Designing a minibinder against Pseudomonas TniQ

This site on the Pseudomonas protein TniQ posed a mixed chemical problem. Its strands displayed flexible, positively charged arginines and lysines among aromatic rings, while a neighbouring helix offered both charged and nonpolar side chains. Covering such a surface means paying for the water stripped from its polar groups.

The target sequence: MVEDLLPILRDRYPEFFSHAPLREIGCLPGWRGLLDELCGALTTYLKAHPEVPQVRARQVKEKFGGLRFYYSGGDATCRELIARAEERSLATCEVCGRAGMLGGEDWLRVRCLEHVNWLPPSDCA

The starting minibinder, 74 residues long: MKKSERELRAEARRILRELERHGIMRLVGYDEDGNPIVEPNDGEEIYFASAEDAVDYFEDELAEIFIEELRRLQ

Computed backbone of the complex, before any changes:
Amino acid sequence: MVEDLLPILRDRYPEFFSHAPLREIGCLPGWRGLLDELCGALTTYLKAHPEVPQVRARQVKEKFGGLRFYYSGGDATCRELIARAEERSLATCEVCGRAGMLGGEDWLRVRCLEHVNWLPPSDCA
Amino acid sequence: MKKSERELRAEARRILRELERHGIMRLVGYDEDGNPIVEPNDGEEIYFASAEDAVDYFEDELAEIFIEELRRLQ
């Protein structure tokens, strides 16, 4: 069973993640640190700029190997912070969070050497 | 070859027009970089970190329309 990041992120950053219809974080847990760093940077910025609308995650997932973070609120600085996190995901193993490379023939994914052939447990499908 | 931001914005607009025809979402504005800001039929506005994010989102929504139509034929 692969760990679901939503309970962890919702507990730490309820202002970003406590809204329906968000039901899951659609990626493997190796991006936990990446997402935590993003949310920390957003928190710092938004506290310093109370006129900026609160960022709220609408959907968070992996697509074509990279992070996709769809949201409401924010401003151009928030957009840049989010874009940087998405860029970093292309070099971060989705399974474990160590340095990785985008690869795969049929399905693009970012994996370190240890996890290049890793597959999720079949009993969760 | 990587698509330019201009090419990605054009692609996003083309797909978005199709989504608007189906009543799924509508264009409500543009951010400072020219990326669309959209409102789903029953939701809050959605912002995108890049033109590529917008294209990816709209492609998924369009695919859901196609899947829904296949279910209706069964």
């Amino acid at each position: 069973m692969v760990e679901d990041l939503l309970p962890i992120l919702r507990d730490r950053y309820p202002e970003f993640f406590s809204h329906a219809p968000l039901r899951e974080i659609g990626c493997l847990p190796g991006w936990r640190g990446l997402l935590d760093e993003l949310c920390g940077a957003l928190t710092t910025y938004l506290k310093a700029h109370p006129e900026v609308p609160q960022v709220r995650a609408r959907q968070v997932k992996e697509k074509f190997g990279g992070l996709r973070f769809y949201y409401s609120g924010g401003d151009a600085t928030c957009r840049e912070l989010i874009a940087r996190a998405e860029e970093r995901s292309l070099a971060t193993c989705e399974v474990c969070g160590r340095a990785g490379m985008l690869g795969g023939e049929d399905w693009l994914r970012v994996r370190c050497l240890e996890h290049v052939n890793w597959l999720p447990p079949s009993d969760c499908a | 070859m990587k698509k330019s931001e201009r090419e990605l914005r054009a692609e996003a607009r083309r797909i978005l027009r199709e989504l608007e025809r189906h009543g799924i979402m509508r264009l409500v504005g543009y951010d400072e970089d020219g990326n669309p800001i959209v409102e789903p039929n029953d939701g809050e506005e959605i912002y995108f970190a890049s033109a590529e994010d917008a294209v990816d989102y709209f492609e998924d929504e369009l695919a859901e329309i196609f899947i829904e139509e296949l279910r209706r034929l069964q």

Structures and mutation effects alike were inferred from computational predictions, and none was measured. Each variant was built on the best design so far, and all mutations were in the binder.

1. What glutamate in place of Asp31 and arginine in place of Glu59 did to predicted binding was reduce it. Strand position 31 kept its salt bridge with target Arg79, while position 59, in the second helix, lost a marginal contact with target Lys63. Reversing a charge near that lysine may have hurt, but the mutations were not tested separately.

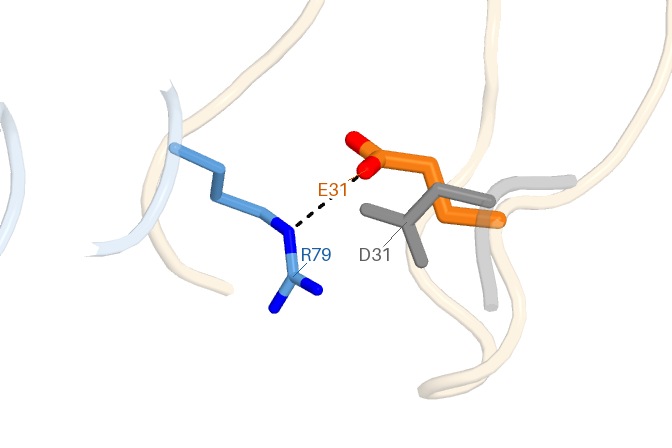
Glutamate in place of Asp31 beside target Arg79, with the old side chain gray, the new one orange and target residues blue. The close-ups each come from a single predicted structure, whose polar contacts are dashed; a bond that most other predictions lack is treated as absent in the text.

2. With glutamate in place of Ala49, the modelled complex was far less stable. This loop alanine had rested against Ile82 and Ala83 on the target helix, and the variant could not be placed reliably. A long, charged side chain probably suited that nonpolar patch poorly.

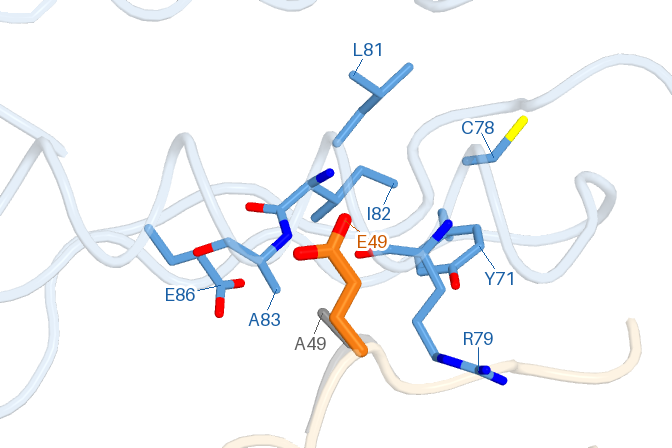
Glutamate in place of Ala49, overlaid on the earlier pose, near target Arg79, Ile82, Ala83 and Glu86.

3. For valine in place of Pro40, the prediction was a large loss of affinity. The proline, in the second strand, had only grazed target Arg58, yet no dependable binding arrangement emerged without it. That contact hardly explained the loss; proline's restricted backbone may have helped position the following loop.

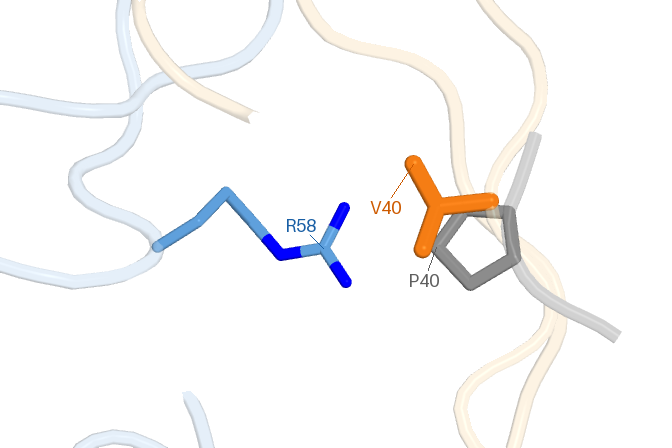
Valine in place of Pro40, overlaid on the earlier pose, beside target Arg58.

4. With isoleucine in place of Glu18, predicted binding stayed about level. Neither side chain made lasting contact with TniQ from this spot in the first helix, which probably explained the indifference to charge. The mutation was not kept.

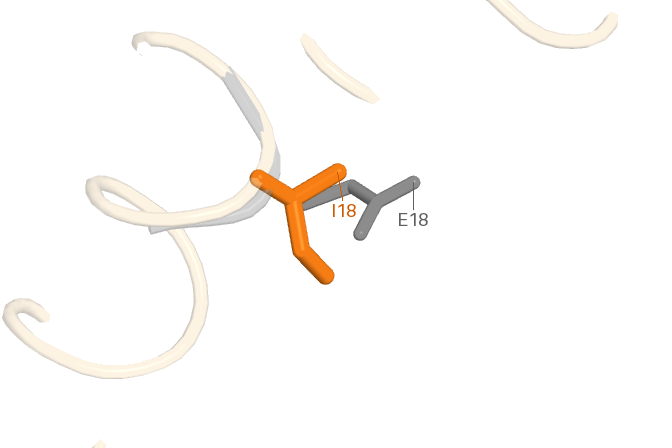
Isoleucine in place of Glu18, with no target residue close enough to draw.

5. The effect of asparagine in place of Asp60 was to reduce predicted binding. From the second helix, the aspartate had formed salt bridges with target Lys61 and Lys63, whereas asparagine merely brushed them. Since these side chains are similar in size, the missing negative charge was the likely cause.

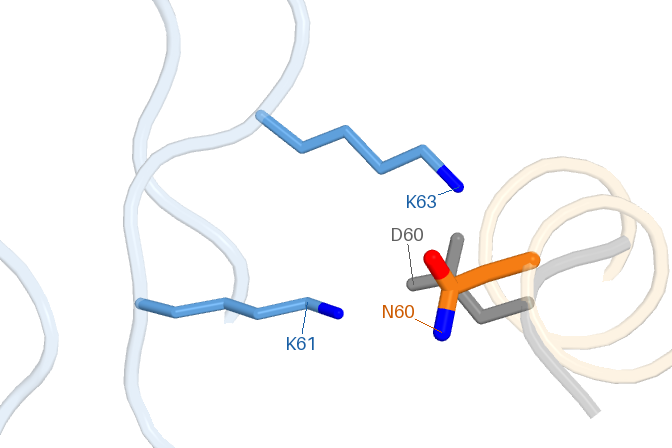
Asparagine in place of Asp60 beside target Lys61 and Lys63.

6. With methionine in place of Tyr47, the modelled complex was more stable. Both loop residues lay against target Tyr71 and Ser72 and made a backbone-to-backbone hydrogen bond with that tyrosine. The contacts did not explain the gain, though a flexible side chain may have fitted more easily than a ring. This became the best design so far.

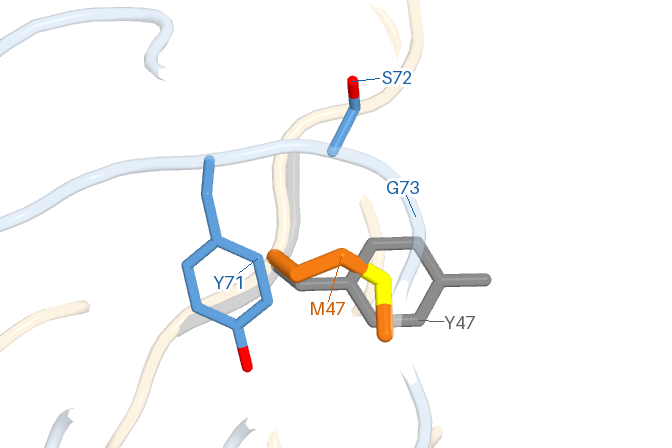
Methionine in place of Tyr47 beside target Tyr71, Ser72 and Gly73.

7. Asparagine in place of Asp53 brought a large predicted loss of affinity. This second-helix aspartate had paired with target Arg68 and leaned on target Tyr70, despite the like charge of target Glu86 nearby. Asparagine hydrogen-bonded to that glutamate and still touched the arginine, but apparently this could not repay the lost salt bridge.

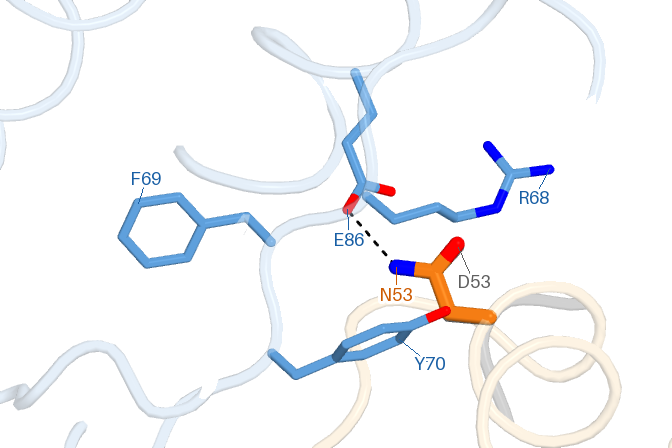
Asparagine in place of Asp53 among target Arg68, Phe69, Tyr70 and Glu86.

8. With tyrosine in place of Glu52 and glutamine in place of Asp53, predicted binding went down sharply. These helix neighbours lost their salt bridges to target Arg68, although glutamine stayed against target Tyr70. The binder shifted, separating its Asp33 from target Arg79. Neutralising both acids plausibly removed an anchor.

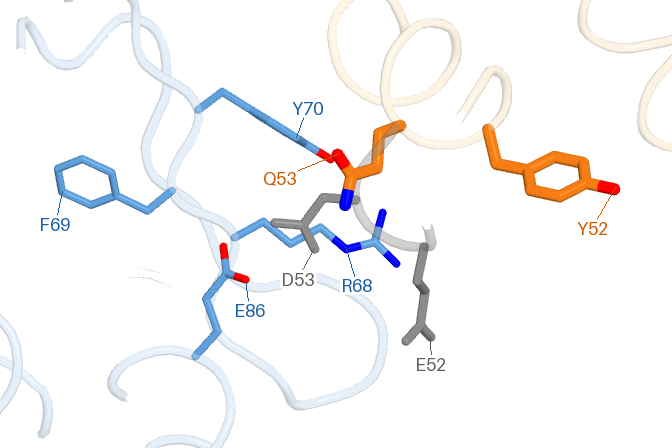
Tyrosine in place of Glu52 and glutamine in place of Asp53, near target Arg68, Tyr70 and Glu86.

9. What glutamate in place of Arg17 did to predicted binding was essentially nothing. This first-helix position had no persistent target contact with either charge. Elsewhere, binder Glu44 lost a hydrogen bond to target Ser72 at no evident cost. The arginine was retained.

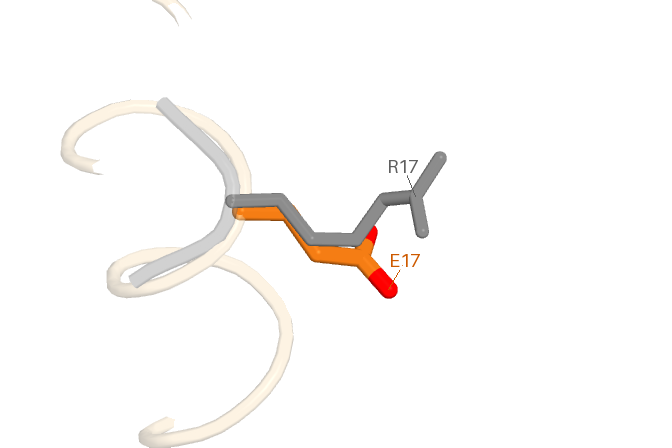
Glutamate in place of Arg17, with no target residue near enough to show.

10. With phenylalanine in place of Glu52, the modelled complex was much less stable. The salt bridge to target Arg68 disappeared and the ring found no steady partner. The binder shifted as in variant 8, and its Glu44 and Glu45 lost backbone hydrogen bonds to target Arg58. Binder Asp53 apparently could not cover for the missing acid.

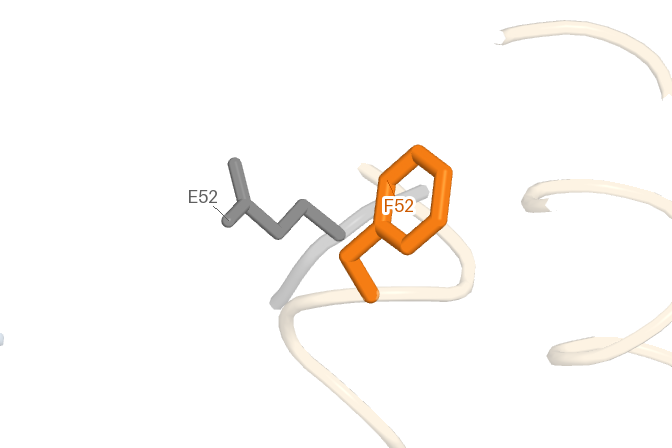
Phenylalanine in place of Glu52, with the old binder overlaid on the new pose and no target residue within drawing range.

11. For leucine in place of Glu45 with asparagine in place of Asp53, the prediction was a large loss of affinity. Loop position 45 gave up its backbone hydrogen bond to target Arg58. Asparagine hydrogen-bonded to target Arg68, Tyr70 and Glu86 but offered no salt bridge. Since it had been very costly alone, leucine's share remained unclear.

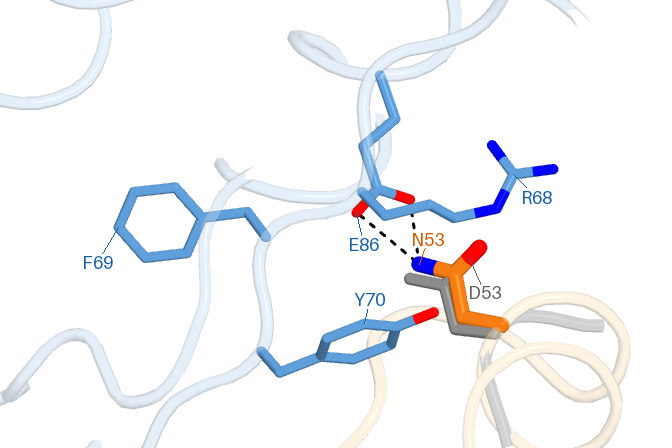
Asparagine in place of Asp53 beside target Arg68, Phe69, Tyr70 and Glu86.

12. With valine in place of Ile46, computed binding held roughly steady. Both branched side chains sat against target Arg58 from the loop, suggesting that isoleucine's extra carbon added little. Valine was not carried forward.

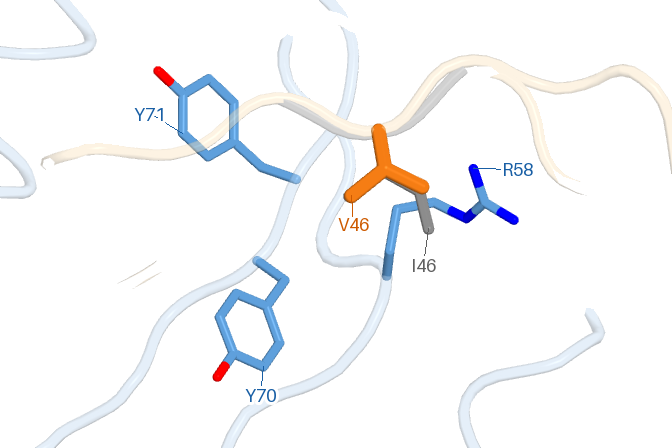
Valine in place of Ile46 near target Arg58, Tyr70 and Tyr71.

13. The effect of glycine in place of Ala49 and asparagine in place of Asp60 was to reduce predicted binding greatly. Glycine lost the packing against target Ile82 and Ala83, position 60 traded its lysine salt bridges for contact with target Gln59, and the binder moved. The drop exceeded that in variant 5, hinting that alanine's methyl group also mattered.

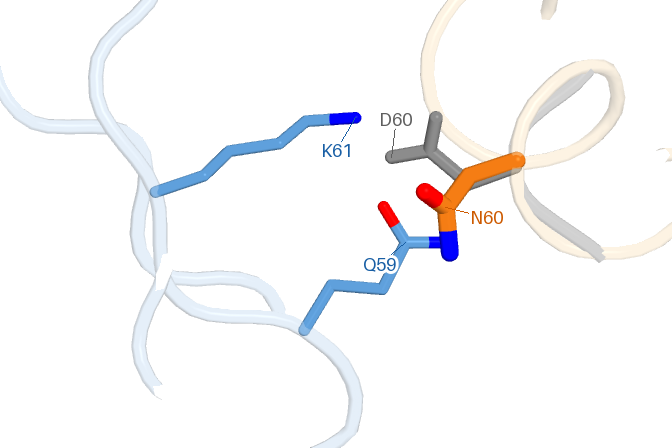
Asparagine in place of Asp60 near target Gln59 and Lys61, with the old binder overlaid on the new pose.

14. With isoleucine in place of Ala49 and phenylalanine in place of Tyr57, the modelled complex was far less stable. Isoleucine lost alanine's contacts and only skimmed target Arg79. Phenylalanine, in the second helix, kept contact with target Tyr70 and added target Arg58 and Gln59. Excess bulk at position 49 was a plausible cause, though neither mutation was tested alone.

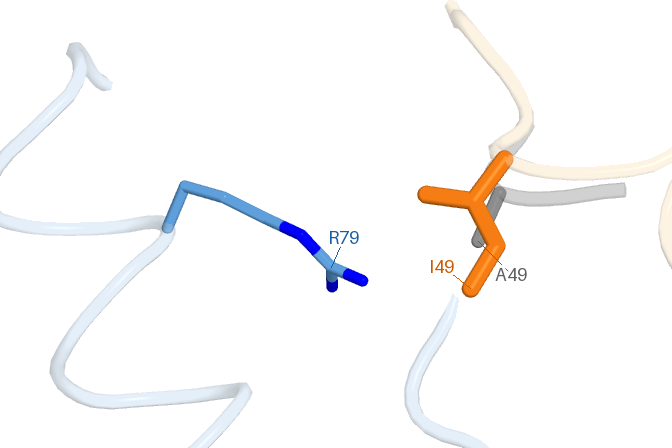
Isoleucine in place of Ala49 near target Arg79, with the old binder overlaid on the new pose.

15. Phenylalanine in place of Met47 with glycine in place of Ala49 gave a large predicted loss of affinity. These loop positions had touched target Tyr71, Ser72, Ile82 and Ala83, but the new complex was too uncertain to interpret. The rigid ring, the missing methyl or a looser backbone could each have contributed.

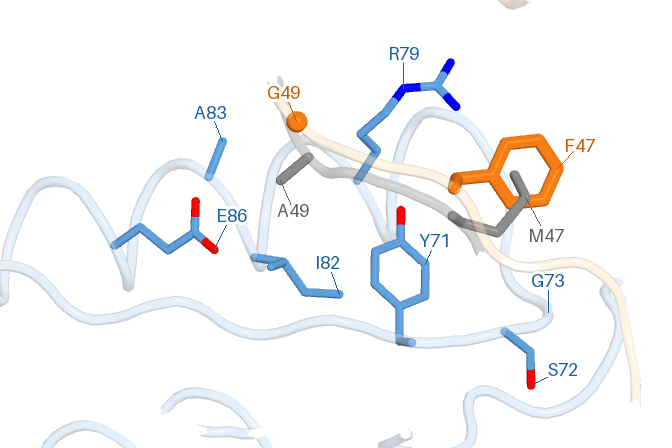
Phenylalanine in place of Met47 and glycine in place of Ala49, near target Tyr71, Ser72, Ile82 and Ala83.

16. With asparagine in place of Ala49, predicted binding fell steeply. No trustworthy arrangement replaced alanine's fit against target Ile82 and Ala83. Because asparagine is neutral, size or polarity seemed a better general explanation for this position's sensitivity than charge.

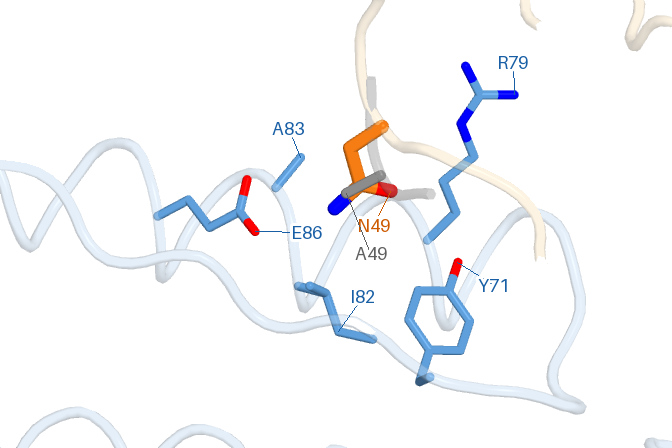
Asparagine in place of Ala49 near target Arg79, Ile82, Ala83 and Glu86.

17. What histidine in place of Tyr57 did to predicted binding was weaken it. Both rings lay against target Tyr70, so the contacts gave no clear reason. The smaller, more polar histidine may have covered that aromatic surface less well.

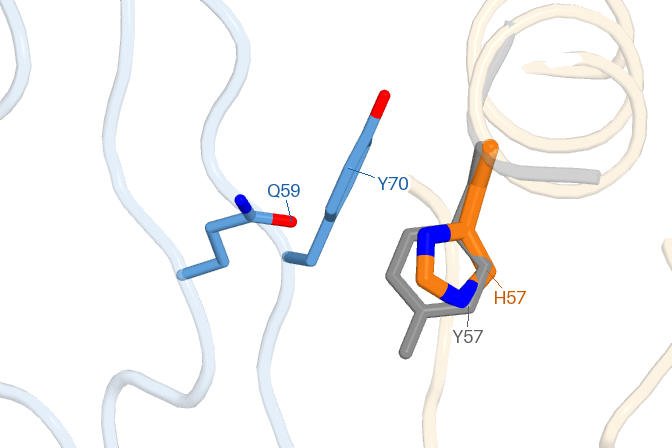
Histidine in place of Tyr57 beside target Gln59 and Tyr70.

18. With arginine in place of Met47 and leucine in place of Ala63, the modelled complex was more stable. Arginine preserved the backbone hydrogen bond and packing with target Tyr71, stopped leaning on target Ser72, and hydrogen-bonded to the backbone of target Gly73. Binder position 63, in the second helix, had no regular target contact before or after. The new bond may have helped, or leucine may have steadied the fold; both mutations were carried forward.

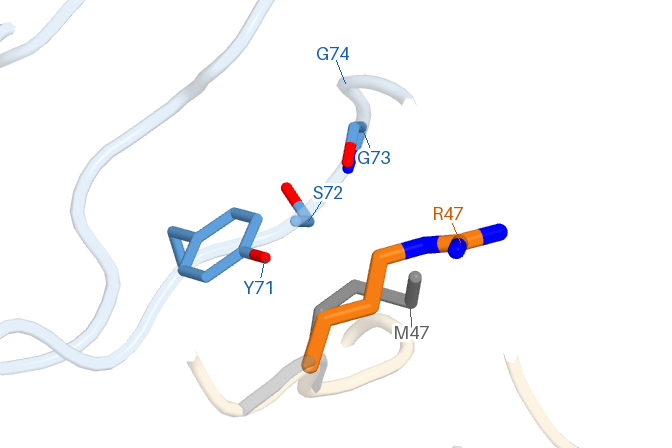
Arginine in place of Met47 beside target Tyr71, Ser72, Gly73 and Gly74.

19. With aspartate in place of Ala49, predicted binding went down. Aspartate formed a salt bridge with target Arg79 but gave up alanine's backbone hydrogen bond to it and the packing against target Ile82 and Ala83. The binder shifted, and its Asp33 lost that same arginine. The new ion pair may have softened the loss, but it came at the expense of an existing one.

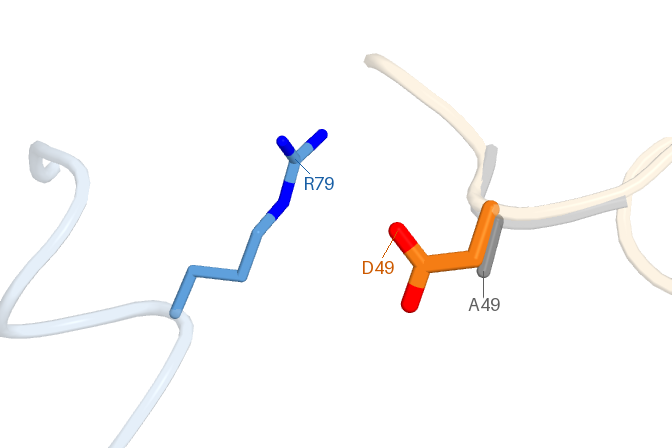
Aspartate in place of Ala49 near target Arg79, with the old binder overlaid on the new pose.

The best design overall was variant 18, which differed from the start by arginine in place of Tyr47 and leucine in place of Ala63. Its predicted binding was far better than the starting design's, and its interface was modelled with confidence.

The final sequence: MKKSERELRAEARRILRELERHGIMRLVGYDEDGNPIVEPNDGEEIRFASAEDAVDYFEDELLEIFIEELRRLQ

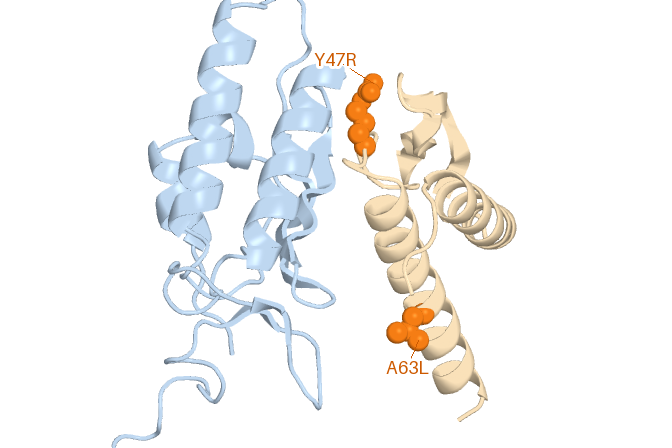
The whole final complex, with the target pale blue, the binder pale orange and side chains that differ from the start as orange spheres.

The predictions favoured an acidic helix face against TniQ's basic residues: binder Glu52, Asp53 and Asp56 around target Arg68, and binder Asp60 against target Lys61 and Lys63. Binder Asp33 and Glu44 added salt bridges to target Arg79 and Arg56, respectively. Binder Phe48 and Tyr57 covered target Tyr70, with tyrosine preferred to histidine at position 57.

In the binder loop, they favoured isoleucine or valine at 46, a small alanine at 49 against the target helix, and a long, flexible side chain at 47, whose backbone paired with target Tyr71. Methionine served there, and arginine did best when accompanied by leucine at 63. The changes they argued against were neutralising the acids at 52, 53 or 60, putting valine in place of Pro40, and giving position 49 anything larger or smaller than alanine.